A nanobody against ribosomal protein uL23

The starting design is a 124-residue nanobody set against uL23, a protein of the bacterial large ribosomal subunit.

Target sequence: MNKFDVIIKPLVTEKSMAEMENNKYTFQVAKNATKPEIKSAVEEIFNVKVEKVTTMNVRGKKKRQGATFGFTPSWKKAIVKLKEGSNTIEFFDSIQ

Starting nanobody: EVQLVESGGGLVQPGGSLRLSCAASGFTFDRYHMSWVRQAPGKGLEWVAVISLGGKVTDYVDSVKGRFTISRDNAKKSLYLQMNSLRAEDTAVYYCARLPFPSGPLSGLAIDVRGQGTLVTVSS

In silico complex, binder last:
Amino acid sequence: MNKFDVIIKPLVTEKSMAEMENNKYTFQVAKNATKPEIKSAVEEIFNVKVEKVTTMNVRGKKKRQGATFGFTPSWKKAIVKLKEGSNTIEFFDSIQ
Amino acid sequence: EVQLVESGGGLVQPGGSLRLSCAASGFTFDRYHMSWVRQAPGKGLEWVAVISLGGKVTDYVDSVKGRFTISRDNAKKSLYLQMNSLRAEDTAVYYCARLPFPSGPLSGLAIDVRGQGTLVTVSS
Repeated sequence: MNKFDVIIKPLVTEKSMAEMENNKYTFQVAKNATKPEIKSAVEEIFNVKVEKVTTMNVRGKKKRQGATFGFTPSWKKAIVKLKEGSNTIEFFDSIQ
Repeated sequence: EVQLVESGGGLVQPGGSLRLSCAASGFTFDRYHMSWVRQAPGKGLEWVAVISLGGKVTDYVDSVKGRFTISRDNAKKSLYLQMNSLRAEDTAVYYCARLPFPSGPLSGLAIDVRGQGTLVTVSS
């Protein structure tokens, strides 16, 4: 998997912005991305040093589709903690 | 004051090669991801290639994989696109673009600055 395909978009919410005080940055990542793949992608794309990756699956919402029900797609969330002394991720600096 | 200036476009025969250059000024070049995008006559912008701020990670739209190579020289504040095995469908205005955040899928890349473009025409 190409490293740019691993990291889909930044997640910018009130909660995720608060986590940046702890050097934690939150992303939507590819559903099938592993923690080592996420760590490698973030380090090489953003030129940072990653301490820890935490992932979680976010469930899709139940949705009516005609006479039956379906779900919106589930997605994967990753919280990436940077090591002390690491460079920052420039996008997140601009929103603080 | 932020400027991106593309050069290297021209007329080339199918199967030929061109090398596009982009000179950057007015910002800290090595802190930004960069991209080439193109616009064919009568079409919208198409993403072509992206390169990470350090130059280590690249990606390409499928139609140019194996033919085009994106590169950068951070010391010269320059971005490049080597285009080989050119085809008629590669005819477009090519733009150098600065990205605040590279996202995947690459079709959703946000562009905050781009240049005026350089025309590439692939024709007999």

All structures here are model-generated, and all binding effects are predicted from them rather than measured. Numbering runs sequentially along each chain, without an antibody scheme.

In CDR1, binder R31 forms a salt bridge with target E90, and H33 rests against target I45 and F46. CDR2 lies across the target's N2 to F4 and E44 to F46. In CDR3, F101 nestles among target I7, K9, P10, F27, F46 and F91, while P102 meets target F4 and F46. Each variant is compared with the parent sequence, the best design so far.

Q: Binder L53 rests on target F46, and L106 has no steady contact. Do L53K and L106M improve predicted binding?

A: No, they make it far worse, and the variant cannot be placed confidently. A charged lysine may be a poor partner for the aromatic ring, though either change could be responsible.

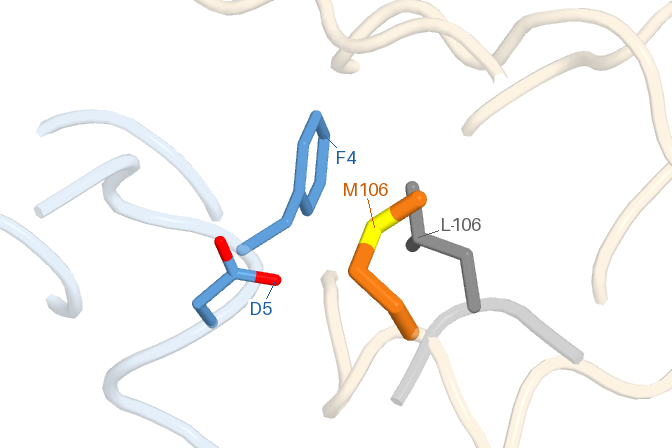
L106M is overlaid on the parent's pose near target F4 and D5, with the old side chain gray, the new one orange and target residues blue. The close-ups each come from a single predicted structure, whose polar contacts are dashed; the description keeps to bonds found in a majority of the models.

Q: Binder S52 sits against target I45. Is S52R bad news for predicted binding?

A: Yes, very bad news. No reliable pose emerges. This spot probably suits a small polar side chain, and arginine is long and charged.

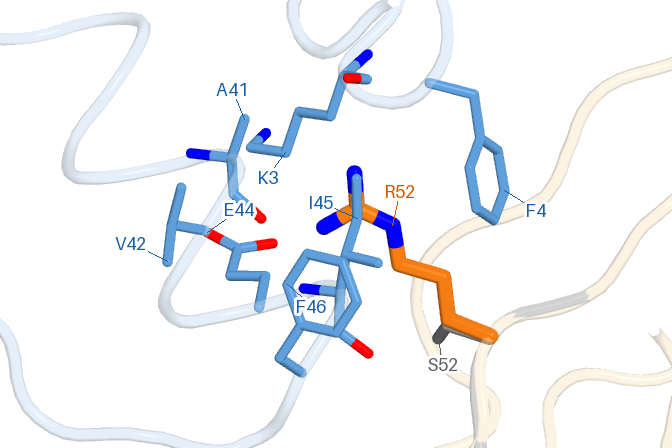
S52R is overlaid on the parent's pose near target F4, E44, I45 and F46.

Q: Binder R31 pairs with target E90, and S52 touches target I45. Do R31H and S52I give better affinity than the parent sequence has?

A: No, predicted affinity is far poorer, and the pose is uncertain. Mostly neutral histidine would likely give up the salt bridge, and isoleucine may not fit where serine does.

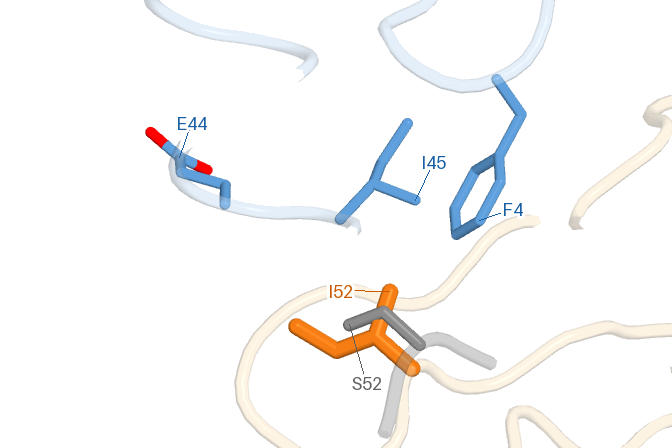
S52I is shown with target F4, E44 and I45.

Q: Binder S103 and G104 both graze target F4 and I8, and the glycine also brushes target I7. Do S103W and G104A weaken or strengthen binding?

A: They are predicted to weaken it. No dependable pose is found, perhaps because the added bulk or reduced flexibility disturbs CDR3.

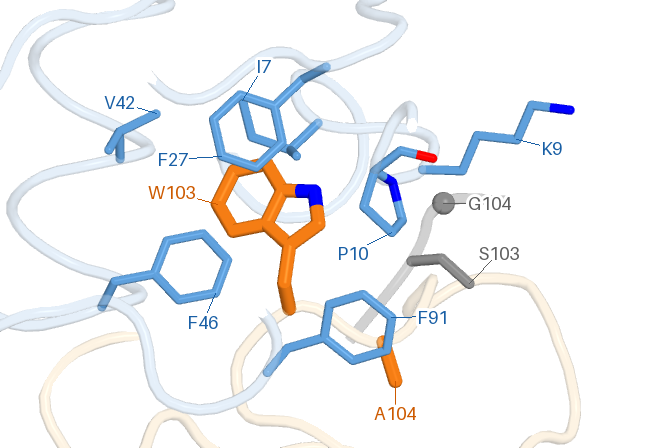
S103W and G104A are overlaid on the parent's pose near target I7, P10, F27, F46 and F91.

Q: Binder L53 leans on target F46, and S103 skims target F4 and I8. Before I order L53G with S103I, do they hurt binding?

A: Yes, predicted binding suffers, and the placement is unclear. Glycine leaves no side chain to cover target F46, which may account for the loss.

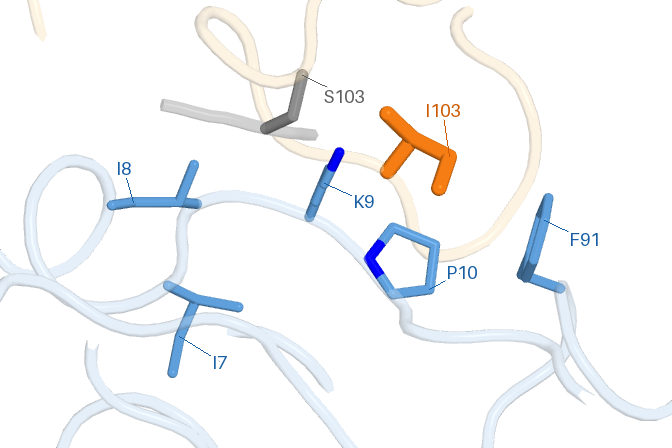
S103I is overlaid on the parent's pose near target I7, I8, K9 and P10.

Q: The backbone of binder T58 hydrogen-bonds to target N2, and S103 lightly touches target F4 and I8. With T58R and S103D, should we expect improvement?

A: No, expect a steep decline. The variant has no trustworthy pose. Aspartate may be costly beside hydrophobic residues, and arginine could unsettle CDR2.

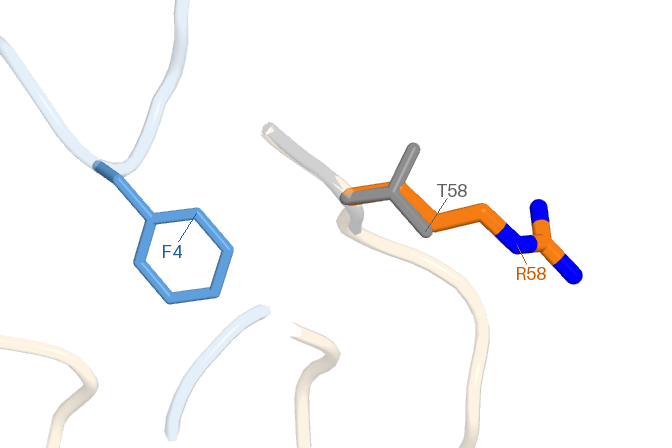
T58R is overlaid on the parent's pose near target F4.

Q: Binder V50 contacts target F4, while S103 only grazes target F4 and I8. Do V50I and S103I improve binding?

A: No, the prediction is roughly neutral, so the parent sequence stays. I50 still meets target F4 and I103 settles against target I7 and I8, but binder V57 loses target I45. Since S103I is tolerated here, L53G looks the likelier cause of that earlier pair's decline.

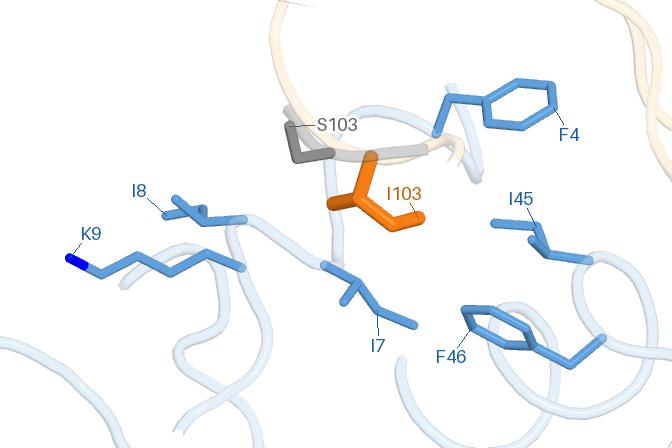
S103I is shown with target F4, I7, I8 and K9.

Q: Binder S107, in CDR3, has no steady target contact. May I ask whether S107G is bad news for binding?

A: No, the prediction is good news, and the change is carried forward. G107 makes no steady contact either, but binder H33 gains a hydrogen bond to the backbone of target I45, while binder V57 loses touch with that residue. Glycine's backbone freedom may let the loops settle differently.

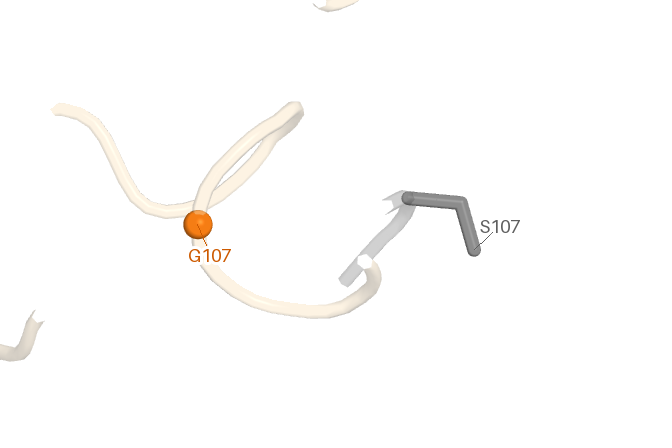
S107G is shown with the old binder overlaid on the new pose and no target residue close enough to draw.

Q: Binder R31 now bonds to the backbone of target T88 besides pairing with E90. Binder D59 touches target N2, near the like-charged D5. Do R31K and D59A give better affinity than the parent sequence has?

A: No, predicted affinity is poorer. K31 keeps the salt bridge but loses the hydrogen bond, and A59 meets target N2 and F4. Binder G104 gains a backbone hydrogen bond with target F4, and L106 reaches target D5. However, binder H33 and T58 lose their hydrogen bonds, and L53 leaves target F46. These losses seem to outweigh any relief from charge repulsion.

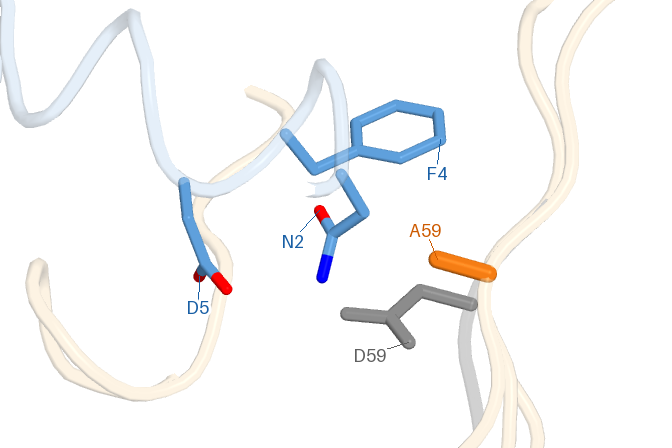
D59A is shown with target N2, F4 and D5.

Q: Binder Y32 just brushes target E90, and G104 now lacks a steady contact. Do Y32L and G104P weaken or strengthen binding?

A: They strengthen predicted binding, and both join the parent sequence. L32 still only brushes target E90, while P104 rests against target I8. Proline may add a nonpolar contact and stiffen CDR3, though its share of the gain cannot be separated from leucine's.

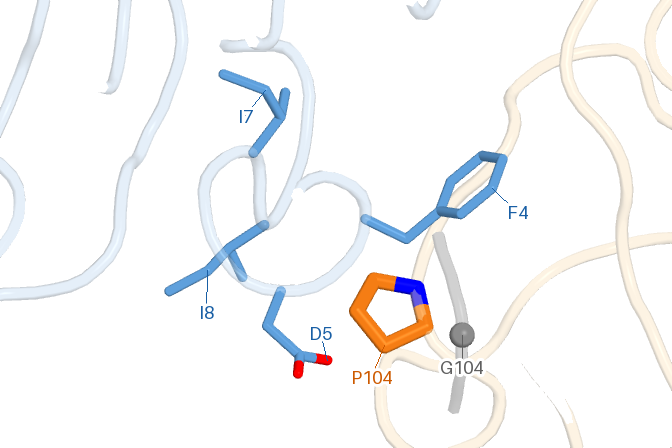
G104P is shown with target F4, D5, I7 and I8.

Q: Neither binder G54 in CDR2 nor P105 in CDR3 steadily touches the target. Before G54A and P105S go on the order sheet, do they hurt binding?

A: No, they are predicted to help, and both are kept. Neither new residue makes a steady contact, but binder P104 gains one with target F4. The benefit may come through loop shape; the contacts do not say which change supplies it.

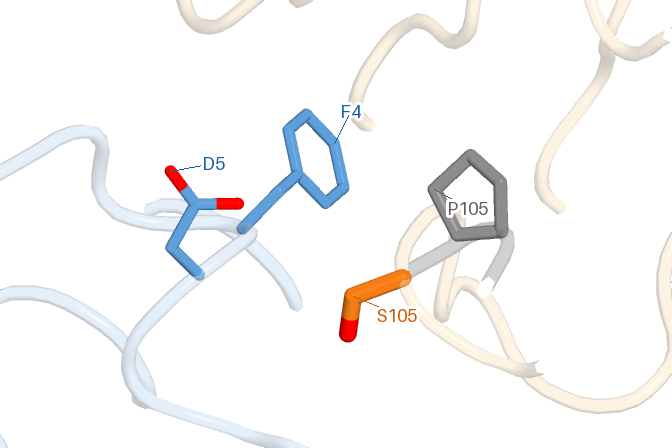
P105S is shown near target F4 and D5, with the old binder overlaid on the new pose.

Q: Binder R31 now hydrogen-bonds to both the backbone and side chain of target T88 and pairs with E90. Binder S105 has no steady partner. With R31Q and S105A, should we expect improvement?

A: No, expect a decline. Q31 merely grazes target E90, and A105 grazes target I8. Losing arginine's salt bridge and hydrogen bonds is the likely cost.

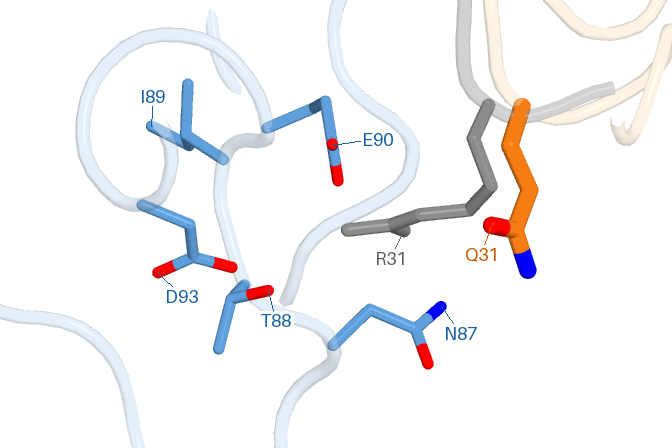
R31Q is shown with target N87, T88, I89, E90 and D93.

Q: Binder R31 holds target T88 and E90, and S52 sits on target I45. Do R31K and S52A improve predicted binding?

A: No, they make it far worse. K31 touches target E90 without the salt bridge or the bonds to T88. A52 meets target F4 and I45, and binder V57 regains target I45, but binder H33 loses its hydrogen bond. Extra nonpolar contact apparently cannot replace the polar links.

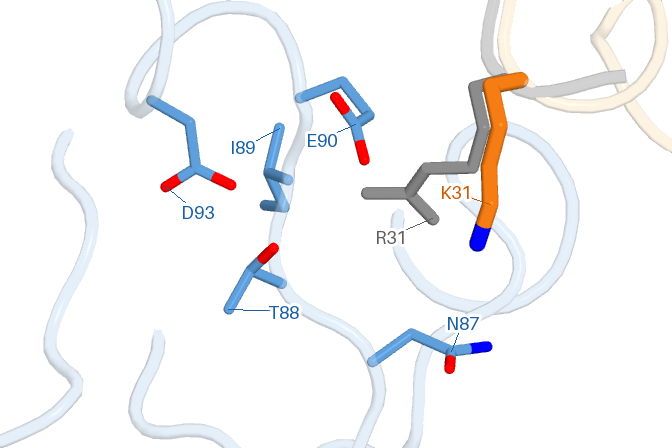
R31K is shown with target T88, E90 and their neighbors.

Q: Binder R31 bonds to target T88 and E90, while L32 scarcely reaches that glutamate. Are R31K and L32Y bad news for predicted binding?

A: Yes, very bad news. K31 keeps the salt bridge but loses the bonds to target T88, and the restored tyrosine has no steady contact. Lysine's single amine probably cannot span both partners as arginine's guanidinium does, though undoing Y32L may also matter.

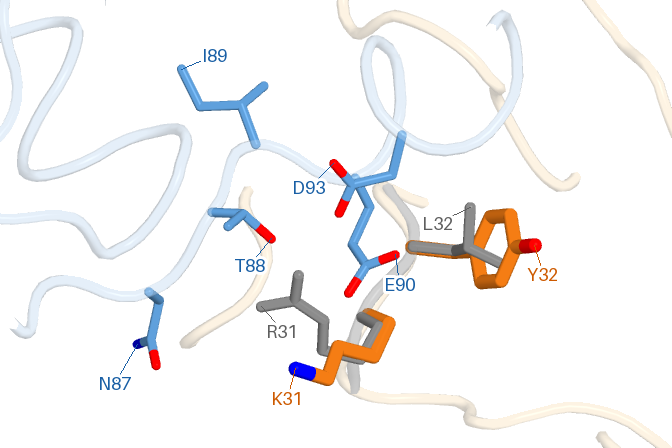
R31K and L32Y are shown with target T88, I89 and E90.

Q: Binder S52 touches target I45. Binder D59 hydrogen-bonds to target N2 and lies against N2 and F4, near D5. Do S52V and D59I give better affinity than the parent sequence has?

A: No, predicted affinity is far poorer, with no convincing pose. Isoleucine cannot make aspartate's hydrogen bond, and valine lacks serine's hydroxyl; either could contribute.

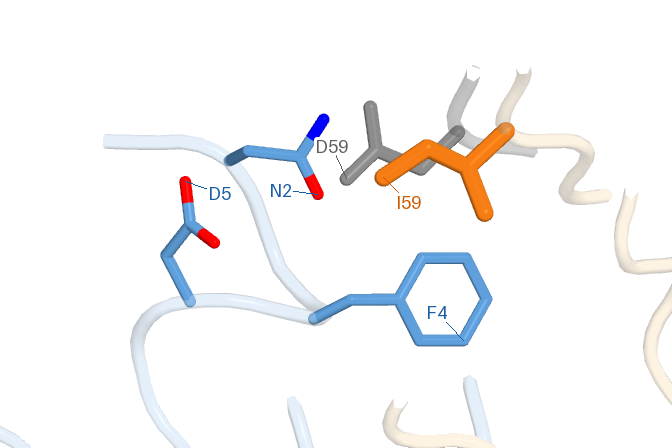
D59I is shown with target N2, F4 and D5.

Q: Binder I51 skims target F4, and F101 sits among target I7, K9, P10, F27, F46 and F91. Do I51N and F101M weaken or strengthen binding?

A: They greatly weaken predicted binding, and the placement becomes uncertain. Methionine may fill this largely hydrophobic pocket less well than a ring, while asparagine may disturb the nanobody's own packing.

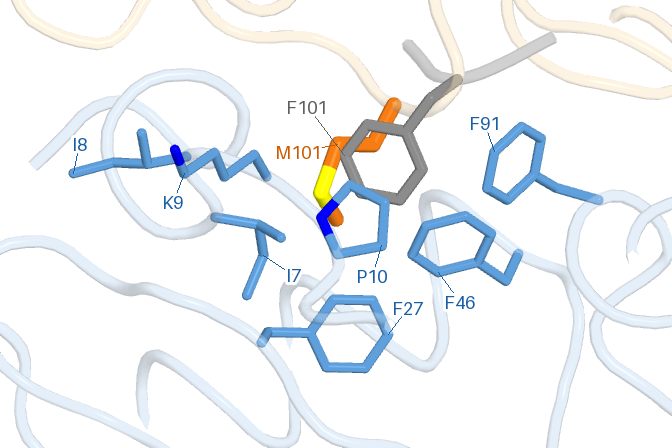
F101M is shown with target I7, P10, F27, F46 and F91.

The best design overall carries Y32L, G54A, G104P, P105S and S107G. It is predicted to bind far better than the start, with moderate confidence in the modelled interface.

Final sequence: EVQLVESGGGLVQPGGSLRLSCAASGFTFDRLHMSWVRQAPGKGLEWVAVISLAGKVTDYVDSVKGRFTISRDNAKKSLYLQMNSLRAEDTAVYYCARLPFPSPSLGGLAIDVRGQGTLVTVSS

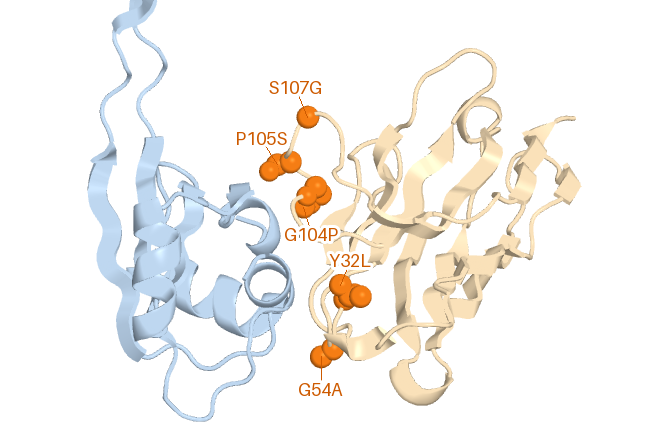
The final complex has the target in pale blue, the binder in pale orange and side chains that differ from the start as orange spheres.

For this target, the predictions favor a hydrophobic center with polar links around it. Binder F101 supplies an aromatic ring for the pocket by target F27, F46 and F91, while nonpolar V50, L53, V57, P102 and P104 cover target F4, I45 and F46. Arginine is preferred at binder position 31, where it reaches both target T88 and E90. Binder H33 hydrogen-bonds to the backbone of target I45, and binder T58 and D59 to target N2.

The predicted gains come from positions with little or no direct contact at the start: glycine at 107 alone, leucine at 32 with proline at 104, and alanine at 54 with serine at 105. The predictions argue against replacing binder R31, even with lysine, or the small polar S52. They also favor leaving L53, T58, F101 and D59 alone, the last despite nearby target D5, although the evidence for these, as for R31, comes only from paired changes.